The target is a DUF1801 domain-containing protein from Pseudomonadota.

Target sequence: MTAPGVDALLRSVADGKLRQDCYFLVKLMQNVVGEPARVCGDSVLGFGSRPGRAAGAEGDFRLGFAPRRNEITLYLGGGLEGLETIVARLGKYRAGKACLHLKGLDGINPTVLQQLLVEANARARAG

Starting nanobody, numbered sequentially along the chain: DVQLVESGGGLVQPGGSLRLSCAASESAVRSYFLAWYRQGPGEQRELVAVIFIDGRTLYADSVKGRFTISRDNAKNMVYLLMSNLRPEDTAVYYCNRFGEEPWGQGTQVTVSS

Backbone model:
């Protein structure tokens, strides 16, 4: 049990290009949420908390992502419902049940990504 | 003590060009990425271009093909070369490494006939 911090998780990402994308996402999500990242489980970086959870409770963040071997999974706390118009403009992604899979940030419109995260955070905060 | 100072803005005709400059501290140019943002009247700041430490770039679709972000590490400078400018590009432009405070004063770009 030695993976205690955000930086340790990010440094463990072997692909340098993907690791840089992850650092960018940490800062973007922190800016949108107004709170620093925390490690959730083994591999998820989470930001913020949702209504109805005790302060300091783990695992119910408003935004998050997980670095994978060759992709990044974005987690939006309120799911994808209501975000379809914004997501359609995002660029290259694969949609999951309540998440988006990116091969990295190449092919992603950074303005749309920022807009998506702002709206997703607002929706997750509302409840 | 990261400092980022924007300059190079001005009034330009549609179709014209400008090069914005961002004077950065030595520590700022060693960041994983640096970015240009812009904020139009009554709008939130939006991310328009990113340059990573390895030289890779990202662009908003609205500026792709017209704007080029670059860096000169020897001079601690980041640039935004804007070509084929349109009135919709009118904004205050900011250079920032993390999208967080403190923001500089920015540099005004006005595209008008």
């Amino acid at each position: 049990m030695t993976a205690p911090g955000v930086d340790a998780l990010l440094r463990s990402v072997a692909d340098g290009k993907l690791r840089q994308d992850c650092y960018f996402l940490v800062k973007l999500m922190q800016n949108v949420v107004g709170e620093p990242a925390r490690v959730c489980g083994d591999s998820v970086l989470g930001f913020g908390s949702r209504p109805g959870r005790a302060a300091g409770a783990e695992g119910d963040f408003r935004l998050g992502f997980a670095p994978r071997r060759n992709e990044i999974t974005l987690y939006l706390g309120g799911g994808l419902e209501g975000l379809e118009t914004i997501v359609a403009r995002l660029g290259k992604y694969r949609a999951g049940k309540a998440c988006l899979h990116l091969k990295g940030l190449d092919g992603i419109n950074p303005t749309v990504l920022q807009q998506l995260l702002v709206e997703a955070n607002a929706r997750a905060r509302a409840g | 003590d990261v400092q980022l100072v924007e300059s190079g803005g001005g009034l330009v005709q549609p179709g014209g060009s400008l090069r914005l400059s961002c004077a950065a501290s030595e520590s700022a140019v060693r960041s994983y990425f640096l970015a240009w943002y812009r904020q139009g009247p009554g709008e939130q700041r939006e991310l328009v271009a990113v340059i990573f430490i390895d030289g890779r770039t990202l662009y908003a679709d609205s500026v792709k093909g017209r704007f080029t972000i670059s860096r000169d590490n020897a001079k601690n400078m980041v640039y935004l070369l804007m070509s084929n400018l349109r009135p919709e590009d009118t904004a205050v432009y900011y250079c920032n490494r993390f999208g967080e405070e403190p923001w500089g004063q920015g540099t005004q770009v006005t595209v008008s006939s």

All structures and outcomes described here are computed predictions, not measurements.

## Design 1: F52→Y, R56→L

With F52→Y and R56→L, the binder's predicted hold on the target is far weaker. In the starting binder's CDR2, F52 rests against target Q20 and F24, while R56 forms salt bridges with target D21 and D106 and hydrogen-bonds to the backbone of K17. Leucine can make none of these polar links, a plausible cause, although the variant cannot be placed reliably.

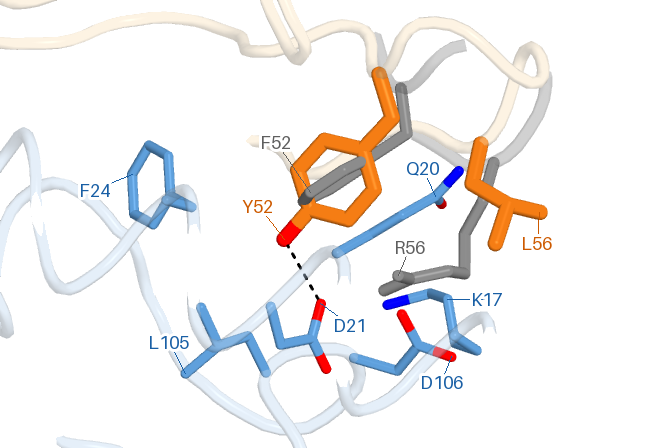
F52→Y and R56→L, old side chains gray and new ones orange, with target K17, Q20, D21, F24 and D106 in blue. Here and below, any dashes link polar atoms that lie close in one sampled model; the text follows the consensus of the predictions, so the two can differ.

## Design 2: Y32→L, E100→T

In the Y32→L, E100→T variant, modelled binding is weaker than in the starting design. Binder Y32 in CDR1 originally lies against target Y23, and E100 in CDR3 only grazes target K27, Q30 and N31. No dependable pose emerges to show which change matters.

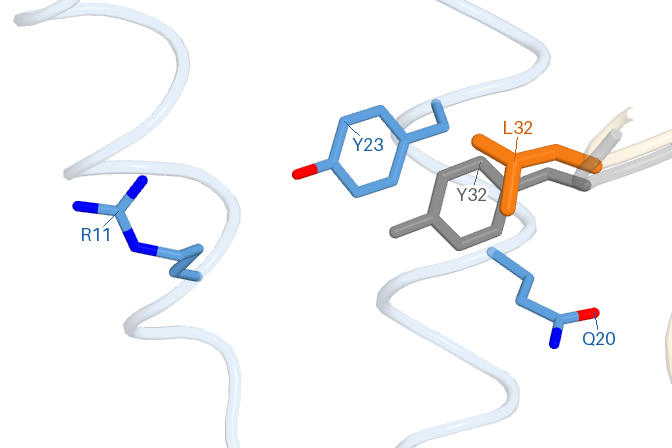
Y32→L beside target R11, Q20 and Y23.

## Design 3: I53→L, R56→K

Following I53→L and R56→K, the complex shows severely impaired predicted binding, and its geometry is uncertain. Binder I53 only brushes target Q20, so suspicion falls on R56. Lysine keeps the charge but lacks the broad guanidinium group that lets arginine engage several partners at once.

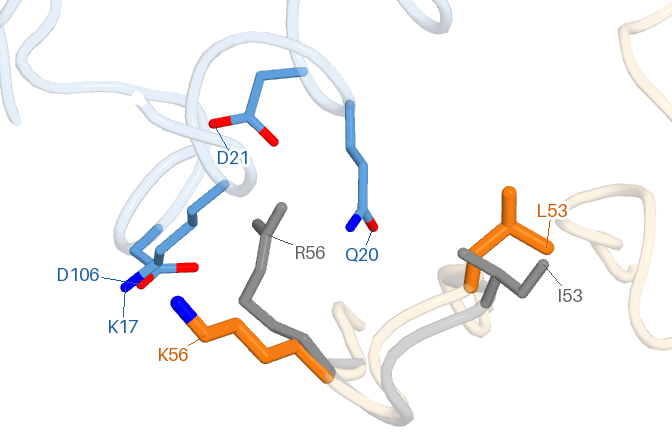
I53→L and R56→K, overlaid on the earlier pose, with target K17, Q20, D21 and D106.

## Design 4: L58→V, Y59→V

The complex bearing L58→V and Y59→V is expected to be far looser than the starting one. Binder L58 in CDR2 meets a hydrophobic patch, target L105 and P110, which its neighbour Y59 hardly reaches. Valine may be too short at 58, though no reliable pose confirms this.

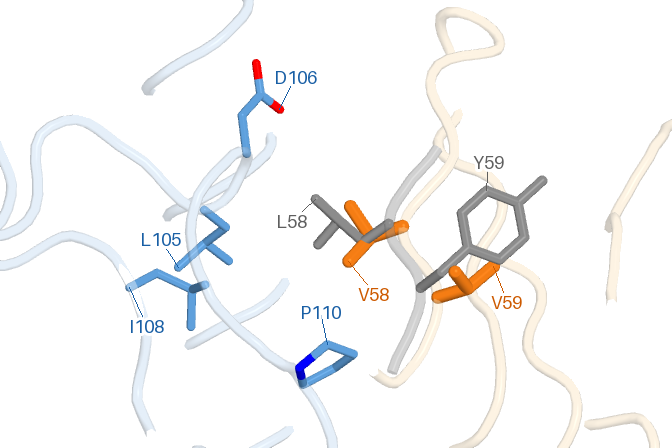
L58→V and Y59→V near target L105, I108 and P110.

## Design 5: R56→Q, E100→S

With R56→Q and E100→S, interaction with the target is predicted to be strongly disfavoured. The new contacts are unresolved, but glutamine is neutral and cannot replace the salt bridges to target D21 and D106. That probably matters more than changing the binder's peripheral E100.

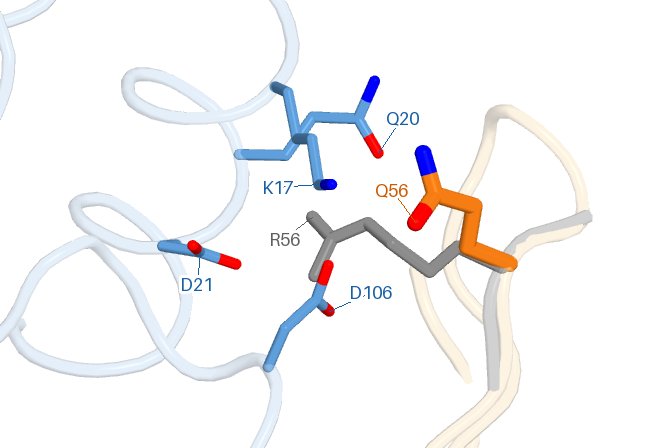
R56→Q, overlaid on the earlier pose, with target K17, D21 and D106.

## Design 6: R56→S, G99→I

Relative to the starting design, R56→S and G99→I make the nanobody a far poorer predicted binder, with no settled pose. Serine is too small to span the target's two aspartates. Bulky isoleucine may also disturb CDR3, where the G99 backbone hydrogen-bonds to target N31.

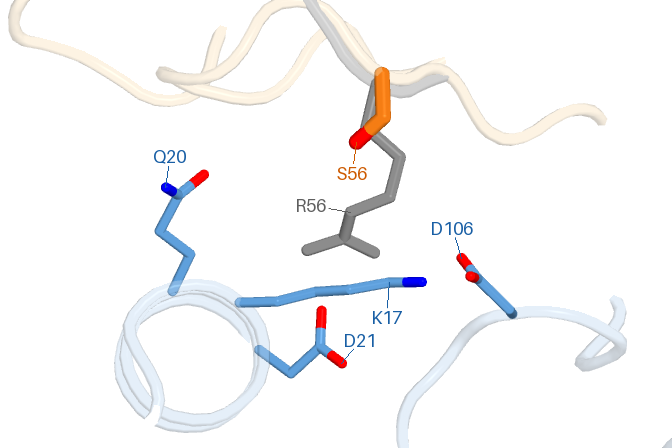
R56→S, overlaid on the earlier pose, with target K17, D21 and D106.

## Design 7: F52→Q, E100→G

In the F52→Q, E100→G variant, the binder's computed hold is far weaker. A polar amide replaces the ring that lies against target Q20 and F24, and glycine may loosen CDR3. Without a trustworthy pose, both explanations remain tentative.

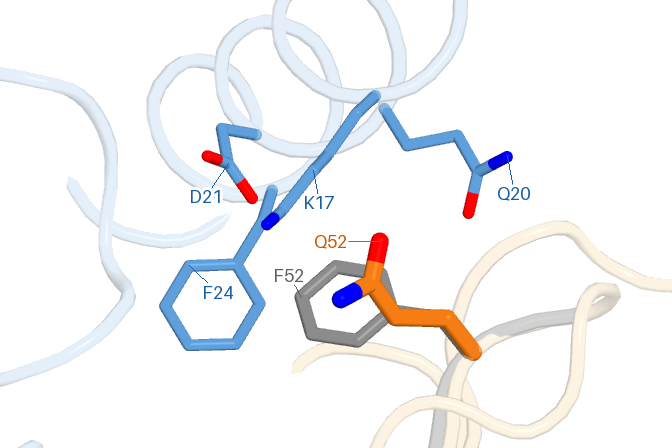
F52→Q, overlaid on the earlier pose, with target Q20 and F24.

## Design 8: Y32→H, I53→P

With Y32→H and I53→P, predicted binding is stronger than in the starting design. Binder H32 gives up the contact with target Y23, while P53 settles against target Q20, which isoleucine only brushes. Binder F33 now reaches target Y23, and F98 gains target F24 and L28, although framework L47 loses target F24 and its backbone hydrogen bond to Q114.

Proline may stiffen CDR2 in a useful shape, but the effects of the two mutations cannot be separated. Both are carried forward.

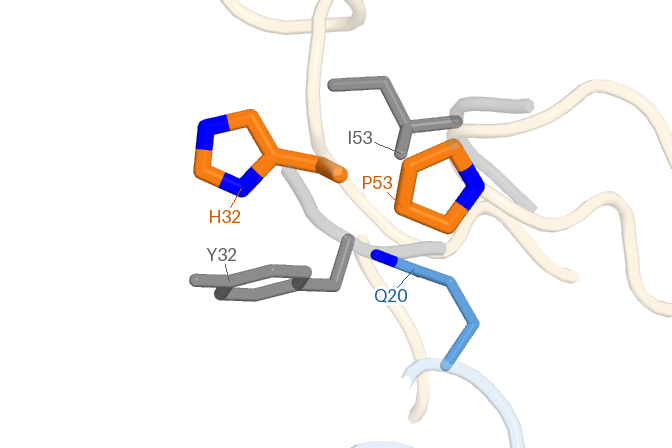
Y32→H and I53→P with target Q20, the old binder overlaid on the new pose.

## Design 9: F33→E, R56→H

Following F33→E and R56→H, modelled binding is severely impaired relative to the best design so far, and the binder's placement is unclear. Its F33 in CDR1 covers target Y23, F24 and K27, a largely aromatic surface that probably suits a carboxylate poorly. Histidine, short and mostly neutral, is unlikely to bridge target D21 and D106.

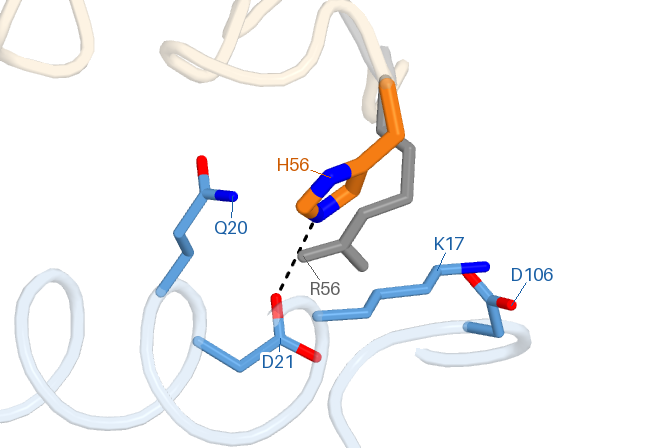
R56→H near target K17, D21 and D106.

## Design 10: Y59→S, F98→Y

The complex bearing Y59→S and F98→Y is predicted to be far looser. Binder Y98 keeps the contacts of F98 with target F24, K27 and L28, and S59 loses only a glancing approach to target N109. A hydroxyl may be costly beside this hydrophobic patch, but the contacts do not explain so large an effect.

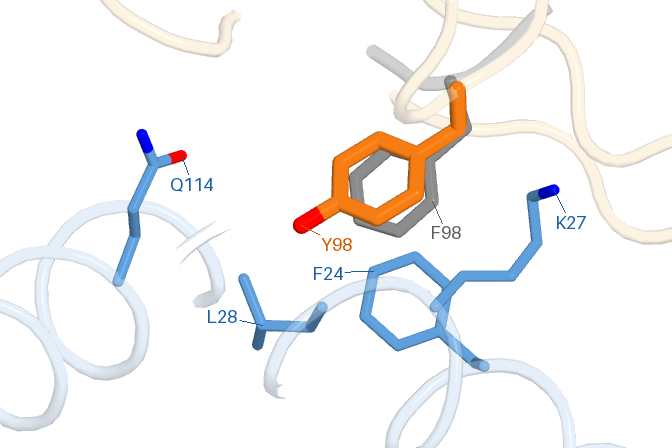
F98→Y with target F24, K27, L28 and Q114.

## Design 11: V50→D, F98→P

With V50→D and F98→P, the computed interaction is strongly disfavoured, and no convincing pose remains. Binder V50 in CDR2 and F98 in CDR3 both lean on target F24. Aspartate would bring a charge against that ring, while proline removes an aromatic partner and constrains the loop.

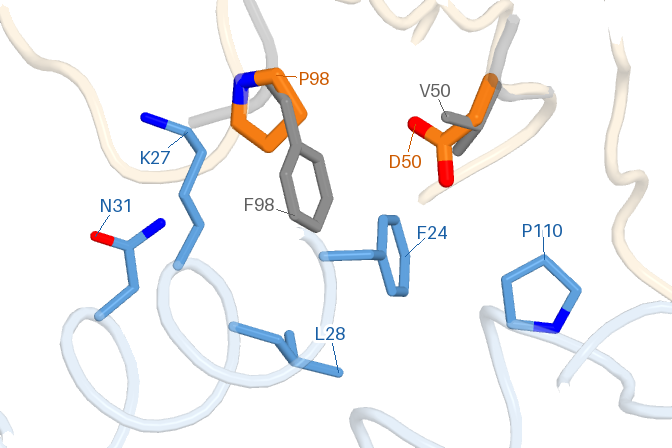
V50→D and F98→P, overlaid on the earlier pose, with target F24, K27 and L28.

## Design 12: L34→M, G99→A

Relative to the best design so far, L34→M and G99→A make the nanobody a better predicted binder. Its G99 by now only skims target N31, whereas A99 fits against that residue and hydrogen-bonds to it through the backbone. The added methyl may supply packing and restrain CDR3. Binder position 34 makes no lasting target contact with either side chain, though methionine could act indirectly. Both mutations are kept.

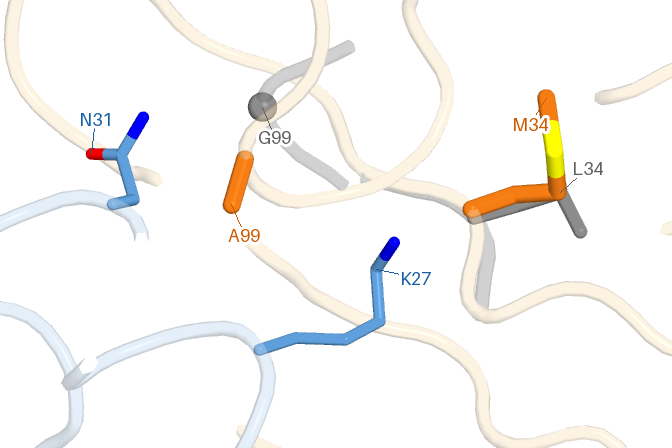
L34→M and G99→A with target K27 and N31.

## Design 13: F33→M, R56→K

In the F33→M, R56→K variant, the binder's expected hold is far weaker and its pose undetermined. Methionine is hydrophobic but offers target Y23 and F24 no flat ring. Lysine again accompanies a large loss, suggesting that charge alone is insufficient at binder position 56.

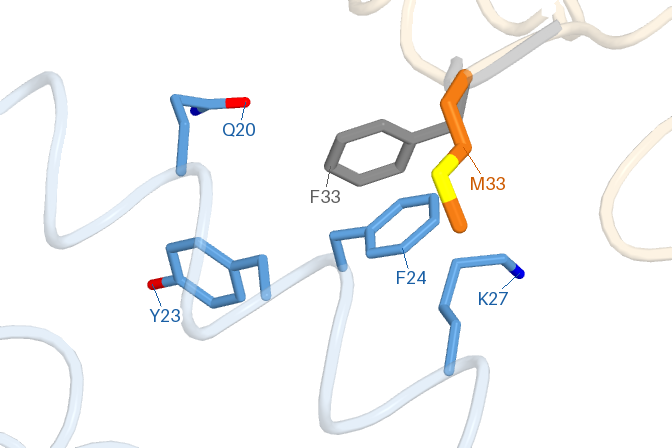
F33→M, overlaid on the earlier pose, with target Y23, F24 and K27.

## Design 14: F52→L, F98→D

With F52→L and F98→D, modelled binding is weaker than in the best design so far. Binder L52 retains target Q20 but loses D21 and F24, and binder D98 retains target K27 but loses F24 and L28. Framework L47 regains its backbone hydrogen bond to target Q114, apparently too little to offset the lost aromatic packing.

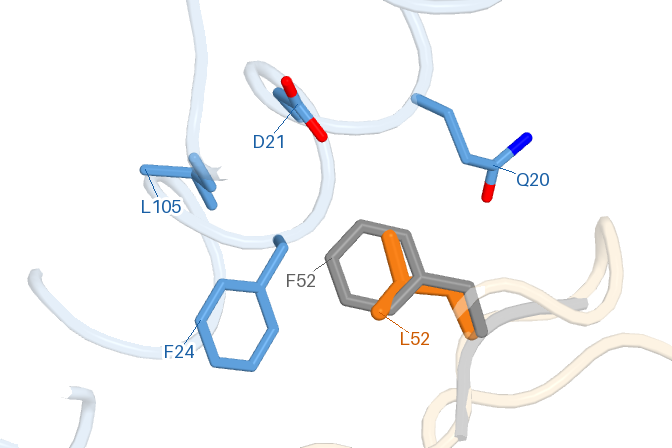
F52→L beside target Q20, D21 and F24.

## Design 15: R56→Y, L58→M

Following R56→Y and L58→M, the complex shows greatly impaired predicted binding. Binder M58 preserves the contacts with target L105 and P110. Binder Y56 still touches target K17 and hydrogen-bonds to D106, but the salt bridges and the bond to the K17 backbone disappear, which is the likelier cause.

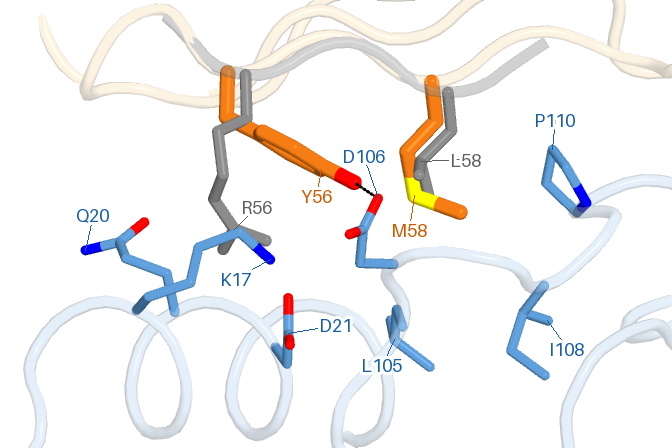
R56→Y and L58→M with target K17, D21, L105, D106 and P110.

## Design 16: F52→D, P53→K

The complex bearing F52→D and P53→K is expected to be far looser, and its arrangement is uncertain. Aspartate replaces a ring lying against target Q20, D21 and F24, and may be repelled by D21. Lysine removes the rigid proline that meets target Q20.

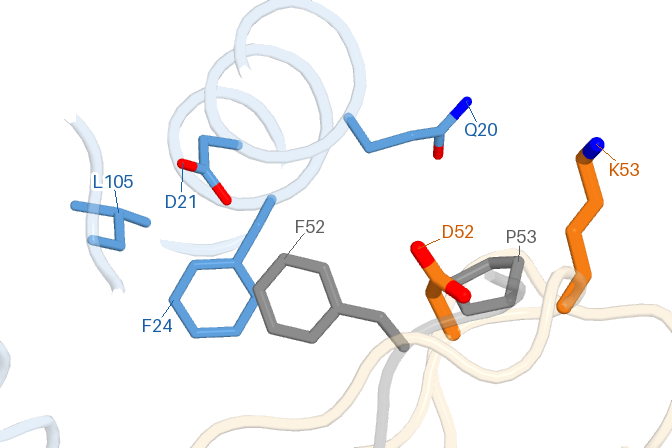
F52→D and P53→K near target Q20, D21 and F24.

## Design 17: R56→V, Y59→M

With R56→V and Y59→M, the modelled interaction is strongly disfavoured, leaving no credible pose. Binder Y59 only skirts target N109 and P110, so the simpler explanation is that valine leaves the target's D21 and D106 without a charged partner.

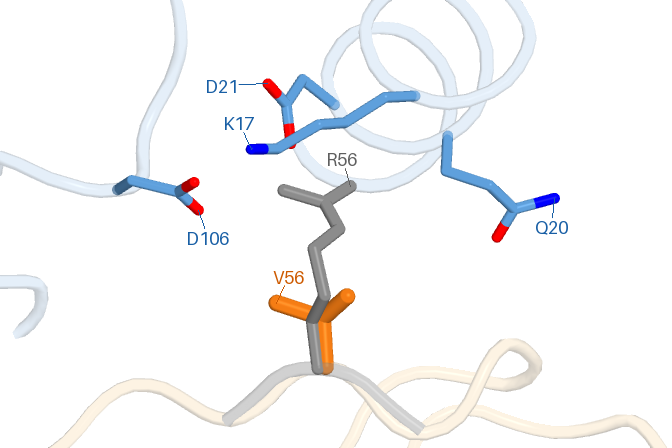
R56→V, overlaid on the earlier pose, with target K17, D21 and D106.

## Design 18: F33→L, F52→V

Relative to the best design so far, F33→L and F52→V make the nanobody a poorer predicted binder. The pose shifts: binder L33 leaves target Y23 and F24 for L28 and N31, and binder V52 trades target Q20 and D21 for K27. Binder R56 loses target K17, although it gains a hydrogen bond to Q20, and framework Y37 gains one to target Q114. The smaller side chains seem unable to keep the binder seated as the rings do.

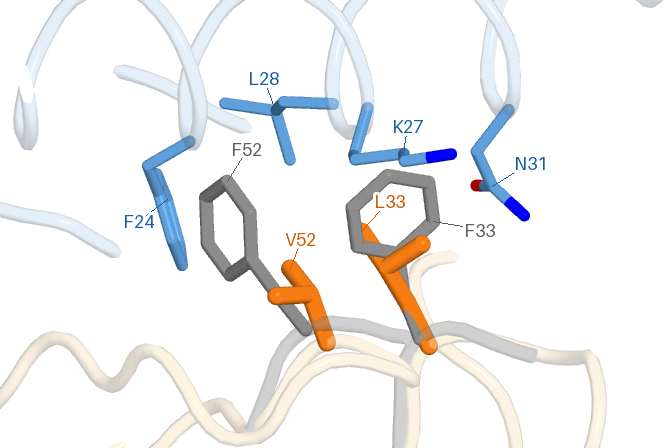
F33→L and F52→V with target F24, K27, L28 and N31, the old binder overlaid on the new pose.

## Design 19: D54→G, A99→P

In the D54→G, A99→P variant, the binder's predicted hold is stronger. Its P99 keeps alanine's packing and backbone hydrogen bond with target N31 and also reaches target K27, though binder E100 loses a salt bridge to that lysine. In CDR2, G54 gives up a marginal contact with target Q20, to which binder R56 now hydrogen-bonds. Proline may brace CDR3 while glycine lets CDR2 adjust, but neither can be credited alone. Both are kept.

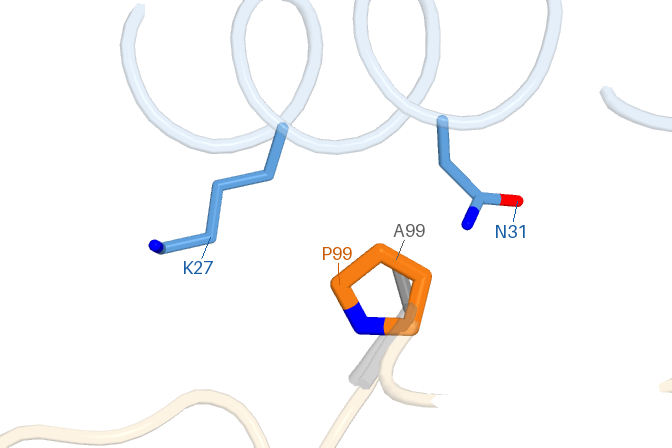
A99→P beside target K27 and N31.

## What the predictions favour

The best design overall carries Y32→H, L34→M, I53→P, D54→G and G99→P. It has a confidently modelled interface and is predicted to bind far better than the starting nanobody.

Final sequence: DVQLVESGGGLVQPGGSLRLSCAASESAVRSHFMAWYRQGPGEQRELVAVIFPGGRTLYADSVKGRFTISRDNAKNMVYLLMSNLRPEDTAVYYCNRFPEEPWGQGTQVTVSS

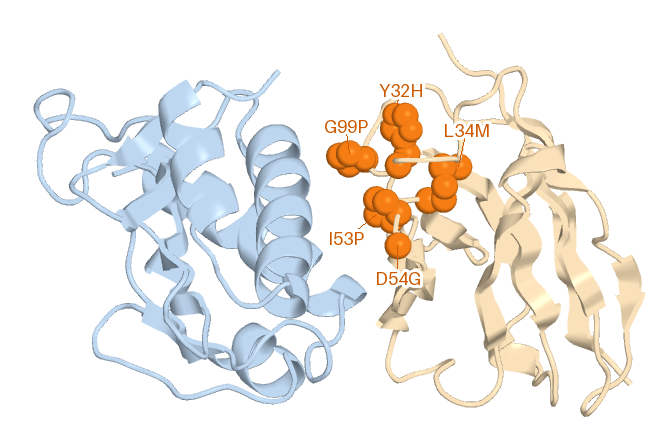
The final complex, target pale blue and binder pale orange, with side chains that differ from the start as orange spheres.

The predictions favour arginine at binder position 56, joining target D21, D106, Q20 and the K17 backbone. Every replacement tried, lysine included, accompanies a large loss, though always alongside a second mutation. They also favour a hydrophobic collar around target F24, made of binder F33, V50, F52 and F98, with binder L58 against target L105.

Predicted gains come at the edges of this core, in designs with compact, restraining residues: proline at binder position 53 against target Q20, and alanine or proline at 99 against target N31. The changes to avoid are replacing the arginine, shrinking the phenylalanines, and bringing polar or charged groups into the collar.